The target was an aminotransferase class V-fold PLP-dependent enzyme from an Actinomycetes bacterium.

Target sequence: MGPRRPRFFIAQGGIEVIAEVGVQRIRERQWELQDRVFEHADRLGLDVRTPPERRARGGVVNVRVGPEAERICHALLTRDVCTDFRGDGLRISPHFFTDEDDVDRCFAELGRLV

Starting minibinder sequence: MSEAERLYEELVNLIETGELYSEEGAEKIMRKGKRMFRIAVKSSGKDYKRYMQMLDEIHDAIMALAQ

Structure prediction before any mutation:
Amino acid sequence: MGPRRPRFFIAQGGIEVIAEVGVQRIRERQWELQDRVFEHADRLGLDVRTPPERRARGGVVNVRVGPEAERICHALLTRDVCTDFRGDGLRISPHFFTDEDDVDRCFAELGRLV
Amino acid sequence: MSEAERLYEELVNLIETGELYSEEGAEKIMRKGKRMFRIAVKSSGKDYKRYMQMLDEIHDAIMALAQ
């Protein structure tokens, strides 16, 4: 594996090198959390409607939960699980502050409601 | 100024001063964001919506810088 990118570009200033490390870490965590969402949805037998290209960009994961999506979204919020809904789907979007426990708890609560 | 509003300003400051560019700064941002989120979920519907919009703005800014 050759060099992926210069991490220590002093000619571009230390801020750019540091920015790539810190920001890239948050972005990579987003990809890992999305994968975890997909794994949980599959385990519960729920359809995921997020296109692969949006998954690669760290976007919203749309999980189909049926015609009760709004009620489920509100019920999750009473358990401190923040989602959104559109039609029969929940929009699950890990934020920069989300961790694996948050995702796991989200799907534990969702599993009790579906 | 509420605690959530102070946290928002701290998050903006961490981004603008370049602290987000280090591992330690990124960890501060994540901790402060989660603290603000916990306040938001305990807040009234109006404050919840407002605080979540502010957190969404921070998230979008971070992801734009990650491009």

All structures and outcomes described here came from a predictive model rather than from measurement, and real binding may differ.

The first variant put leucine in place of the binder's Gly33, methionine in place of Phe37 and valine in place of His59. Gly33 had grazed target Phe96 and Phe97, Phe37 had rested on target Cys82 and Phe97, and His59 had lain against target His95 and Phe96, hydrogen bonding to the latter's backbone. The variant ranked far lower, and the starting design remained the parent sequence. The binder could not be placed reliably. Crowding by leucine or valine's inability to form that hydrogen bond may have contributed.

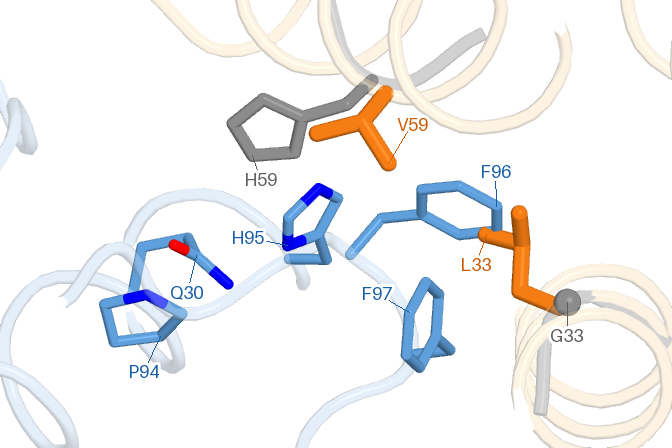
Valine in place of His59 and leucine in place of Gly33, laid onto the earlier pose, with old side chains gray, new ones orange and target residues, including His95, Phe96 and Phe97, blue. Dashes in these pictures mark polar contacts in a single prediction; a bond that most other predictions lack is treated as absent in the text.

Next came valine in place of Ala26, asparagine in place of His59 and leucine in place of Ala66. Ala26 had touched target Gly22 and Ile26, His59 target His95 and Phe96, and Ala66 target Val23 and Arg27. The ranking hardly moved, and the parent sequence was retained. Although the binder shifted, Asn59 kept the hydrogen bond to the target's Phe96 backbone, and Leu66 kept a backbone hydrogen bond to target Arg27. Preserving these bonds may explain the tolerance.

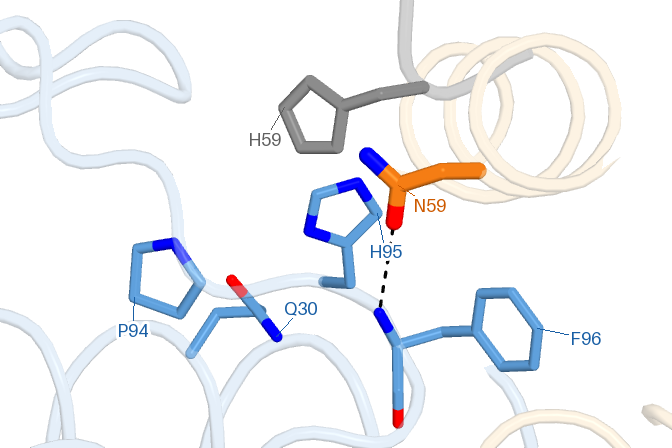
Asparagine in place of His59, beside target Gln30, His95 and Phe96.

Tyrosine was then tried in place of Phe37, the second-helix residue that lay against target Cys82 and Phe97. This variant came out ahead in the prediction and became the parent sequence. The ring kept both contacts, while its new hydroxyl formed hydrogen bonds to the backbone of target Asp80 and Cys82. The gain probably came from adding polar bonds without giving up aromatic packing.

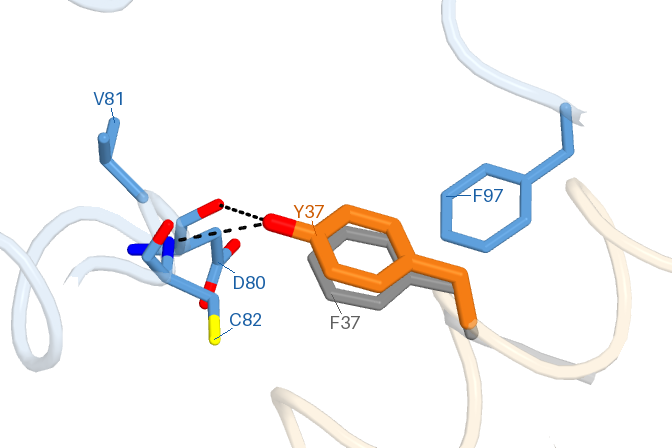
Tyrosine in place of Phe37, with target Asp80, Cys82 and Phe97.

Another variant combined histidine in place of Lys42, lysine in place of Tyr48 and phenylalanine in place of Leu55. Lys42 had brushed target Asp80, Tyr48 had leaned on target Leu77 and Cys82, and Leu55 had sat against target Phe96 and Phe97. The combination was expected to hurt badly and was dropped. No dependable binding arrangement emerged, so the cause was uncertain, although phenylalanine may have been too bulky beside the target's rings.

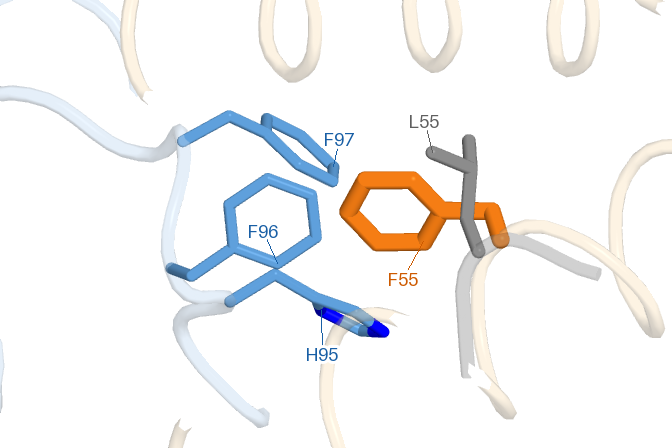
Phenylalanine in place of Leu55, laid onto the earlier pose near target His95, Phe96 and Phe97.

In the third helix, valine went in place of Ile58, which touched target Phe96. The prediction was about level, so isoleucine stayed. Valine still reached the ring, suggesting that a smaller branched side chain sufficed, though a backbone hydrogen bond between binder Tyr21 and target Gly22 disappeared.

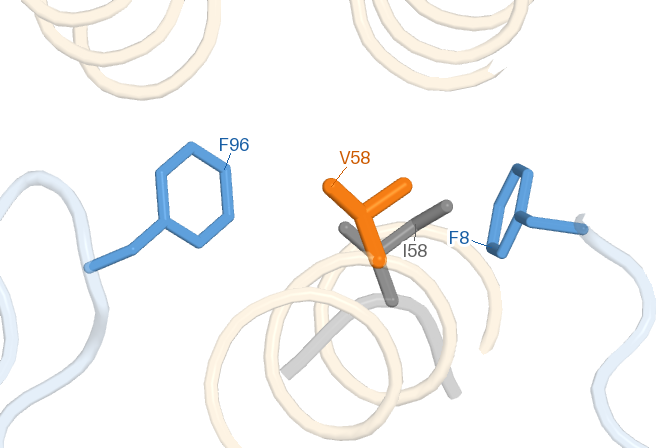
Valine in place of Ile58, with target Phe8 and Phe96.

The following variant carried glutamate in place of Val41, lysine in place of Tyr48 and glutamate in place of Asp56. Val41 had contacted target Asp80, Tyr48 had met target Leu77 and Cys82, and Asp56 had hydrogen bonded to target His95. It ranked about the same and was not kept. Lys48 formed a salt bridge with target Asp80, and Glu56 preserved the bond to target His95. Glu41 paired with target Arg105 but also approached the negatively charged target Asp102, so attraction and repulsion may have cancelled. The tolerance of Lys48 here suggested that His42 or Phe55 had mattered more in the earlier drop.

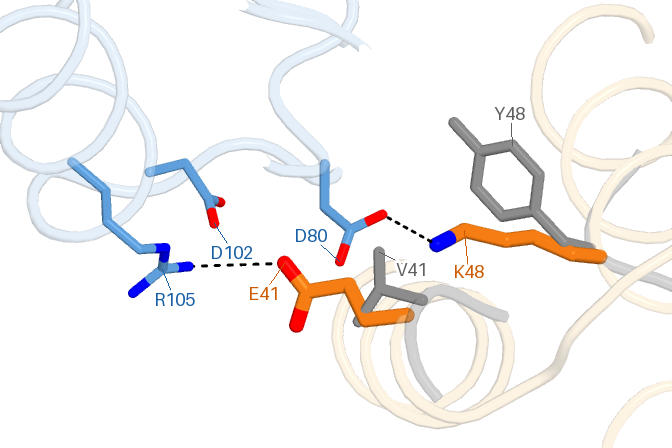
Glutamate in place of Val41 and lysine in place of Tyr48, with the old binder laid onto the new pose near target Asp80, Asp102 and Arg105.

At the binder's C-terminus, glutamate was put in place of Gln67, which only skimmed target Arg27. This was expected neither to help nor to hurt, and the parent sequence stood. Glutamate also made only glancing contact, apparently too little to profit from the opposite charge.

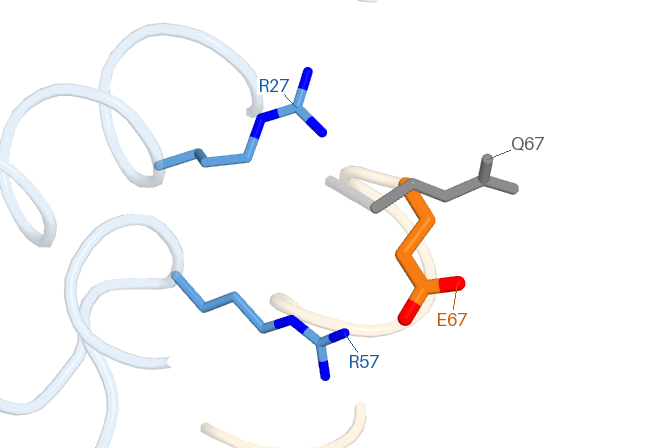
Glutamate in place of Gln67, near target Arg27 and Arg57.

Tyrosine in place of Gln67 brought a large ring to the same loose contact with target Arg27. The variant came out behind in the prediction and was discarded. Tyrosine settled against the arginine, but target Val23 lost its backbone hydrogen bond with binder Leu20 and its packing with binder Tyr21. Those losses in the binder's loop may have outweighed the new contact.

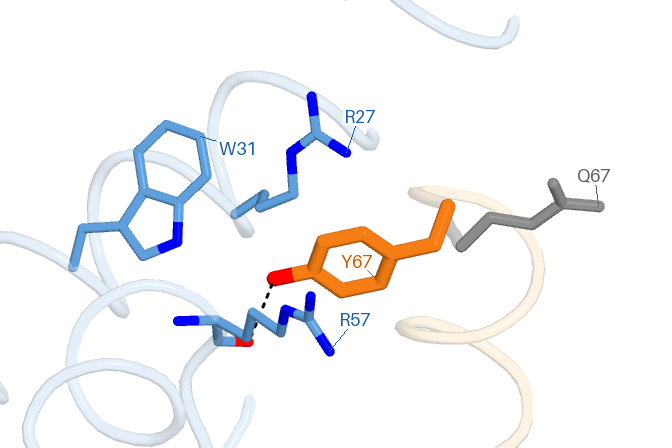
Tyrosine in place of Gln67, near target Arg27, Trp31 and Arg57.

Valine in place of Leu20, lysine in place of Val41 and isoleucine in place of Ser44 were tested together. Leu20 had held target Val23 through packing and a backbone hydrogen bond, Val41 had touched target Asp80, and Ser44 had no lasting target contact. The variant ranked higher, and all three substitutions joined Tyr37 in the parent sequence.

The binder shifted, with Val20 preserving the contacts to target Val23 and Lys41 forming salt bridges with target Asp99 and Asp102. Binder Tyr37 now hydrogen bonded to target Asp102, and binder Ile29 reached target Ile26. Among the costs, binder Leu11 left target Phe96, and binder Lys34 lost its salt bridge to target Asp102 and came near the positive target Arg29. Placing lysine beside an acidic patch was a plausible source of the gain, but none of the three substitutions was tested alone.

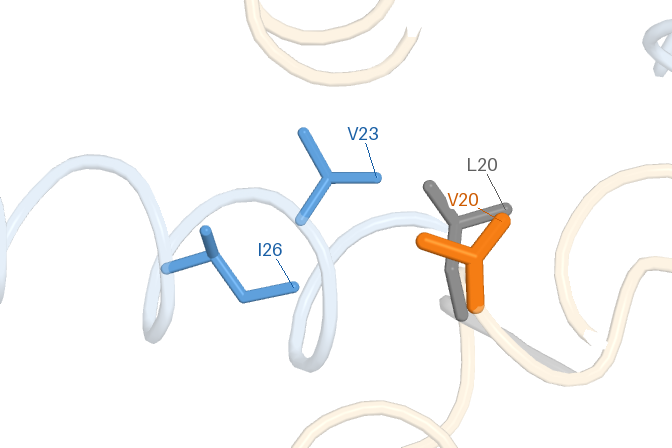
Valine in place of Leu20, with the old binder laid onto the new pose beside target Val23 and Ile26.

Leucine was next placed in the second helix in place of Met30, which rested on target Ile26 and Arg29. Little changed in the ranking, and methionine remained. Leucine kept those neighbours and added target Arg25 and Phe96, while binder Val20 lost its packing against target Val23. The gains and the loss may have offset each other.

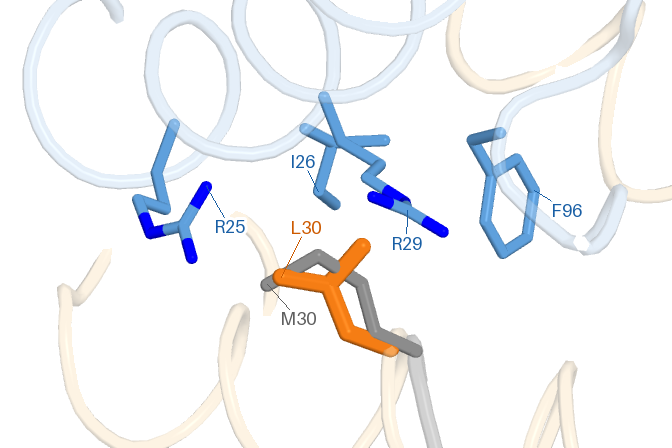
Leucine in place of Met30, among target Arg25, Ile26, Arg29 and Phe96.

A further variant had methionine in place of Leu11, serine in place of Thr17 and lysine in place of Glu23. Neither Leu11 nor Thr17 consistently touched the target, and Glu23 lay at the fringe of target Val21, Gly22 and Arg25. The prediction put this variant far behind, and it was set aside. Met11 reached target Phe96, but the binder moved and its Lys41 lost the salt bridge to target Asp99. Reversing a negative charge near target Arg25 may have been unfavorable, or methionine may have displaced the binder.

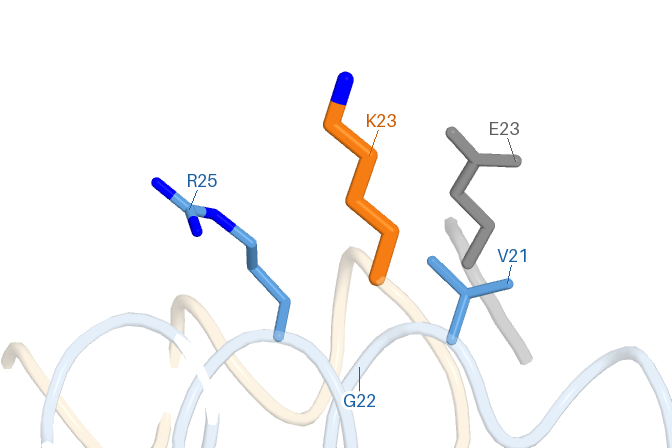
Lysine in place of Glu23, near target Val21, Gly22 and Arg25.

Serine in place of Thr17, a first-helix residue with no stable target partner, was then tested alone. It ranked alongside the parent sequence and was not adopted. Serine likewise made no lasting contact, which pointed to Met11, Lys23 or the combination as the source of the preceding drop.

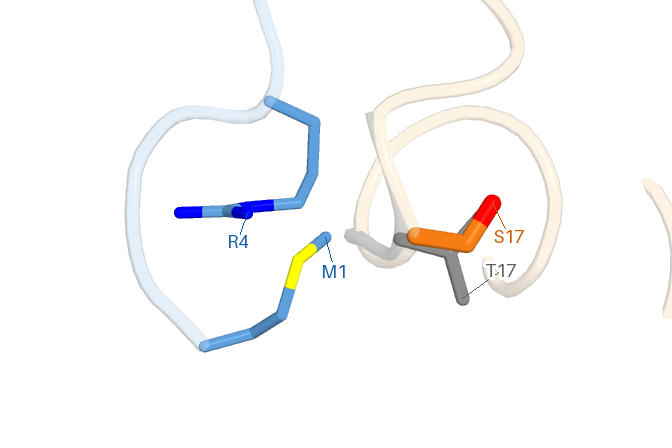
Serine in place of Thr17, with target Met1 and Arg4.

Three substitutions followed: aspartate in place of Glu27, glutamate in place of Asp56 and valine in place of Leu65. The old residues had, respectively, paired with target Arg25, hydrogen bonded to target His95 and touched target Val23. The predicted result was roughly a tie, leaving the parent sequence unchanged. Asp27 kept the salt bridge and Val65 the nonpolar contact. Glu56 now lay against target His95, which lost its hydrogen bonds to binder positions 56 and 59, while binder Met52 gained contact with target Phe97. Conserving each side chain's chemical character probably limited the effect.

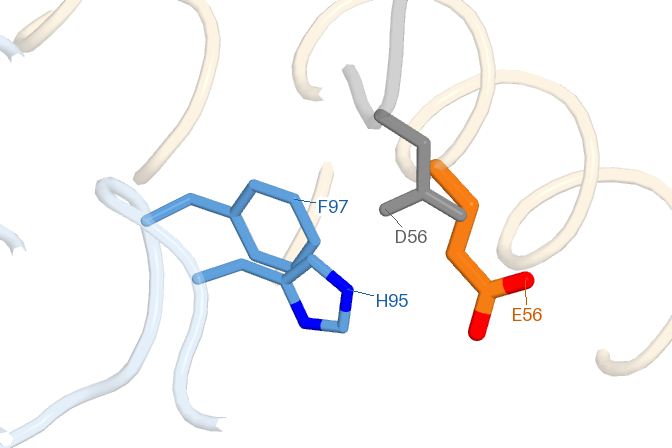
Glutamate in place of Asp56, beside target His95 and Phe97.

Leucine in place of Ala66 returned, this time alone. Alanine had nestled against target Arg27 and hydrogen bonded to it through the binder's backbone. The substitution was expected to hurt and was rejected. Leucine touched target Val23 and Arg27, but the hydrogen bond was gone. That bond had survived in the earlier, neutral variant containing Leu66, so its loss seemed a better explanation than size alone.

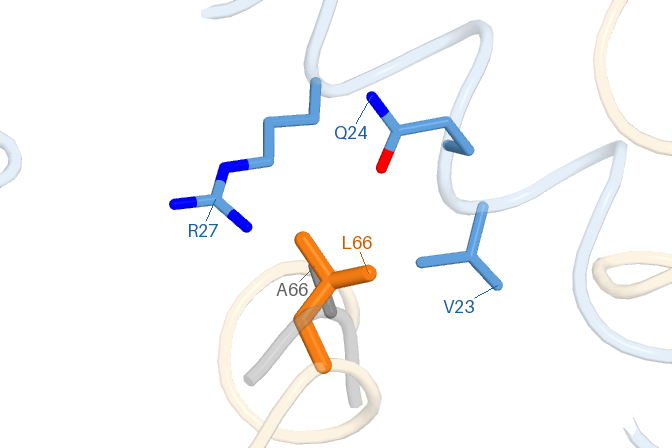
Leucine in place of Ala66, beside target Val23, Gln24 and Arg27.

The third helix then received alanine in place of Glu57, alanine in place of Leu65 and serine in place of Ala66. Glu57 had no regular target contact, Leu65 had rested on target Val23, and Ala66 had engaged target Arg27. This variant ranked lower and was not carried forward. Ala65 scarcely reached target Val23, and Ser66 touched that valine instead of target Arg27. Thinner packing and the missing backbone hydrogen bond could both have contributed.

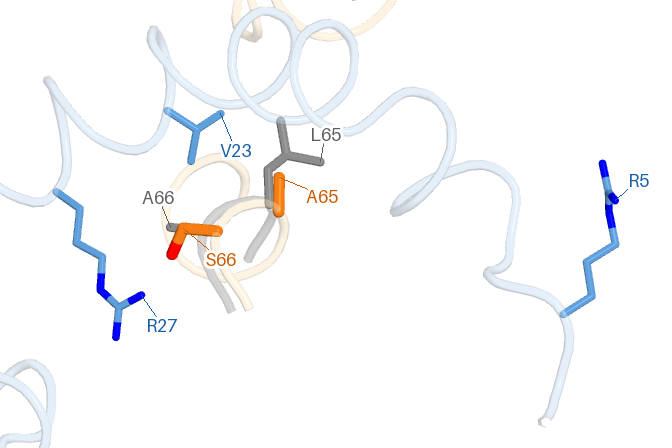
Serine in place of Ala66 and alanine in place of Leu65, with target Arg5, Val23 and Arg27.

Glycine in place of Ala26 removed a methyl group that sat against target Gly22 and Ile26. Neither version clearly led in the prediction, so alanine was kept. Glycine made only faint contact there, while binder Glu23 gained contact with target Val21, perhaps compensating.

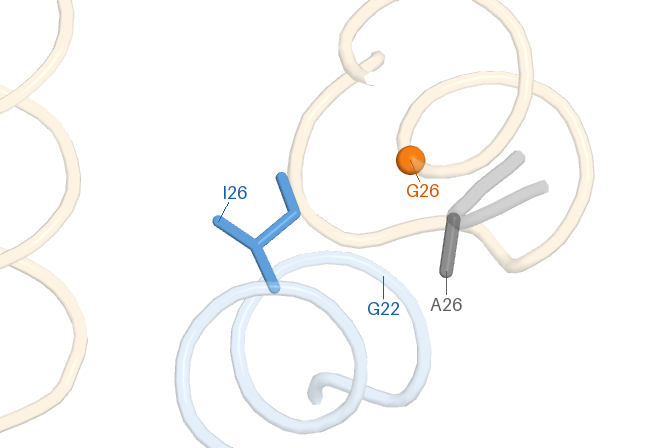
Glycine in place of Ala26, opposite target Gly22 and Ile26.

Valine in place of Ile58 was tried again in the current parent sequence, where isoleucine still touched target Phe96. The ranking was again much the same, and the substitution was left out. Valine maintained the contact, suggesting that isoleucine's extra carbon mattered little in either pose.

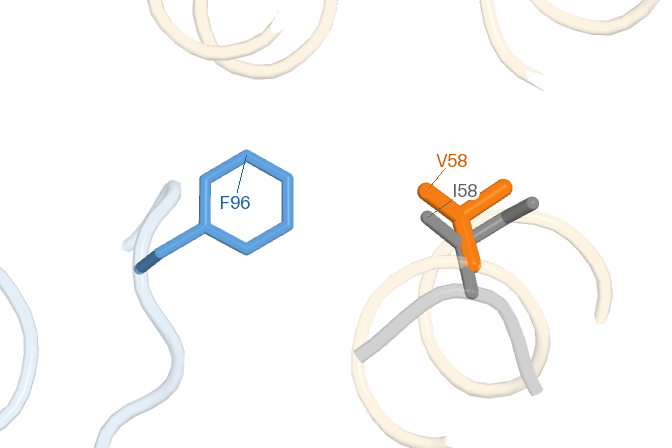
Valine in place of Ile58, against target Phe96.

The best design overall carried valine in place of Leu20, tyrosine in place of Phe37, lysine in place of Val41 and isoleucine in place of Ser44. It ranked far higher than the starting design, and its interface was predicted with confidence.

Final sequence: MSEAERLYEELVNLIETGEVYSEEGAEKIMRKGKRMYRIAKKSIGKDYKRYMQMLDEIHDAIMALAQ

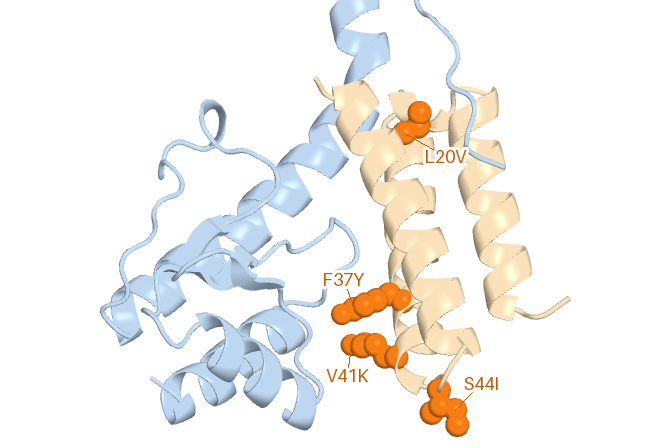
The whole final complex, with the target pale blue, the binder pale orange and the side chains that differ from the start as orange spheres.

The predictions favored a binder that covered the target's Ile26, Phe96 and Phe97 with nonpolar side chains, supplied here by Ile29, Met30, Leu55, Ile58, Ile62 and Met63. Leucine at binder position 30 and valine at 58 served about equally well. At binder position 59, the favored designs had a side chain able to hydrogen bond to the target's Phe96 backbone, with asparagine tolerated as an alternative to histidine.

Around this core, the predictions favored matched polar groups. Tyrosine at binder position 37 was the only gain traced to a single substitution. The best design also set Lys41 against target Asp99 and Asp102, and an acidic residue at position 27 against target Arg25. Its Val20 and Tyr21 combined packing with backbone hydrogen bonds along target Val21 to Val23, while Leu65 covered target Val23 and the small Ala66 kept a backbone bond to target Arg27.

The predictions argued against tyrosine at binder position 67 and against changes at 66 that broke that backbone bond. Added bulk at binder positions 33 or 55, valine at 59, methionine at 11 and a positive charge at 23 were also suspect, although each appeared only alongside other substitutions. A new local contact was often not enough: the favored designs added polar partners while keeping the nonpolar core covered.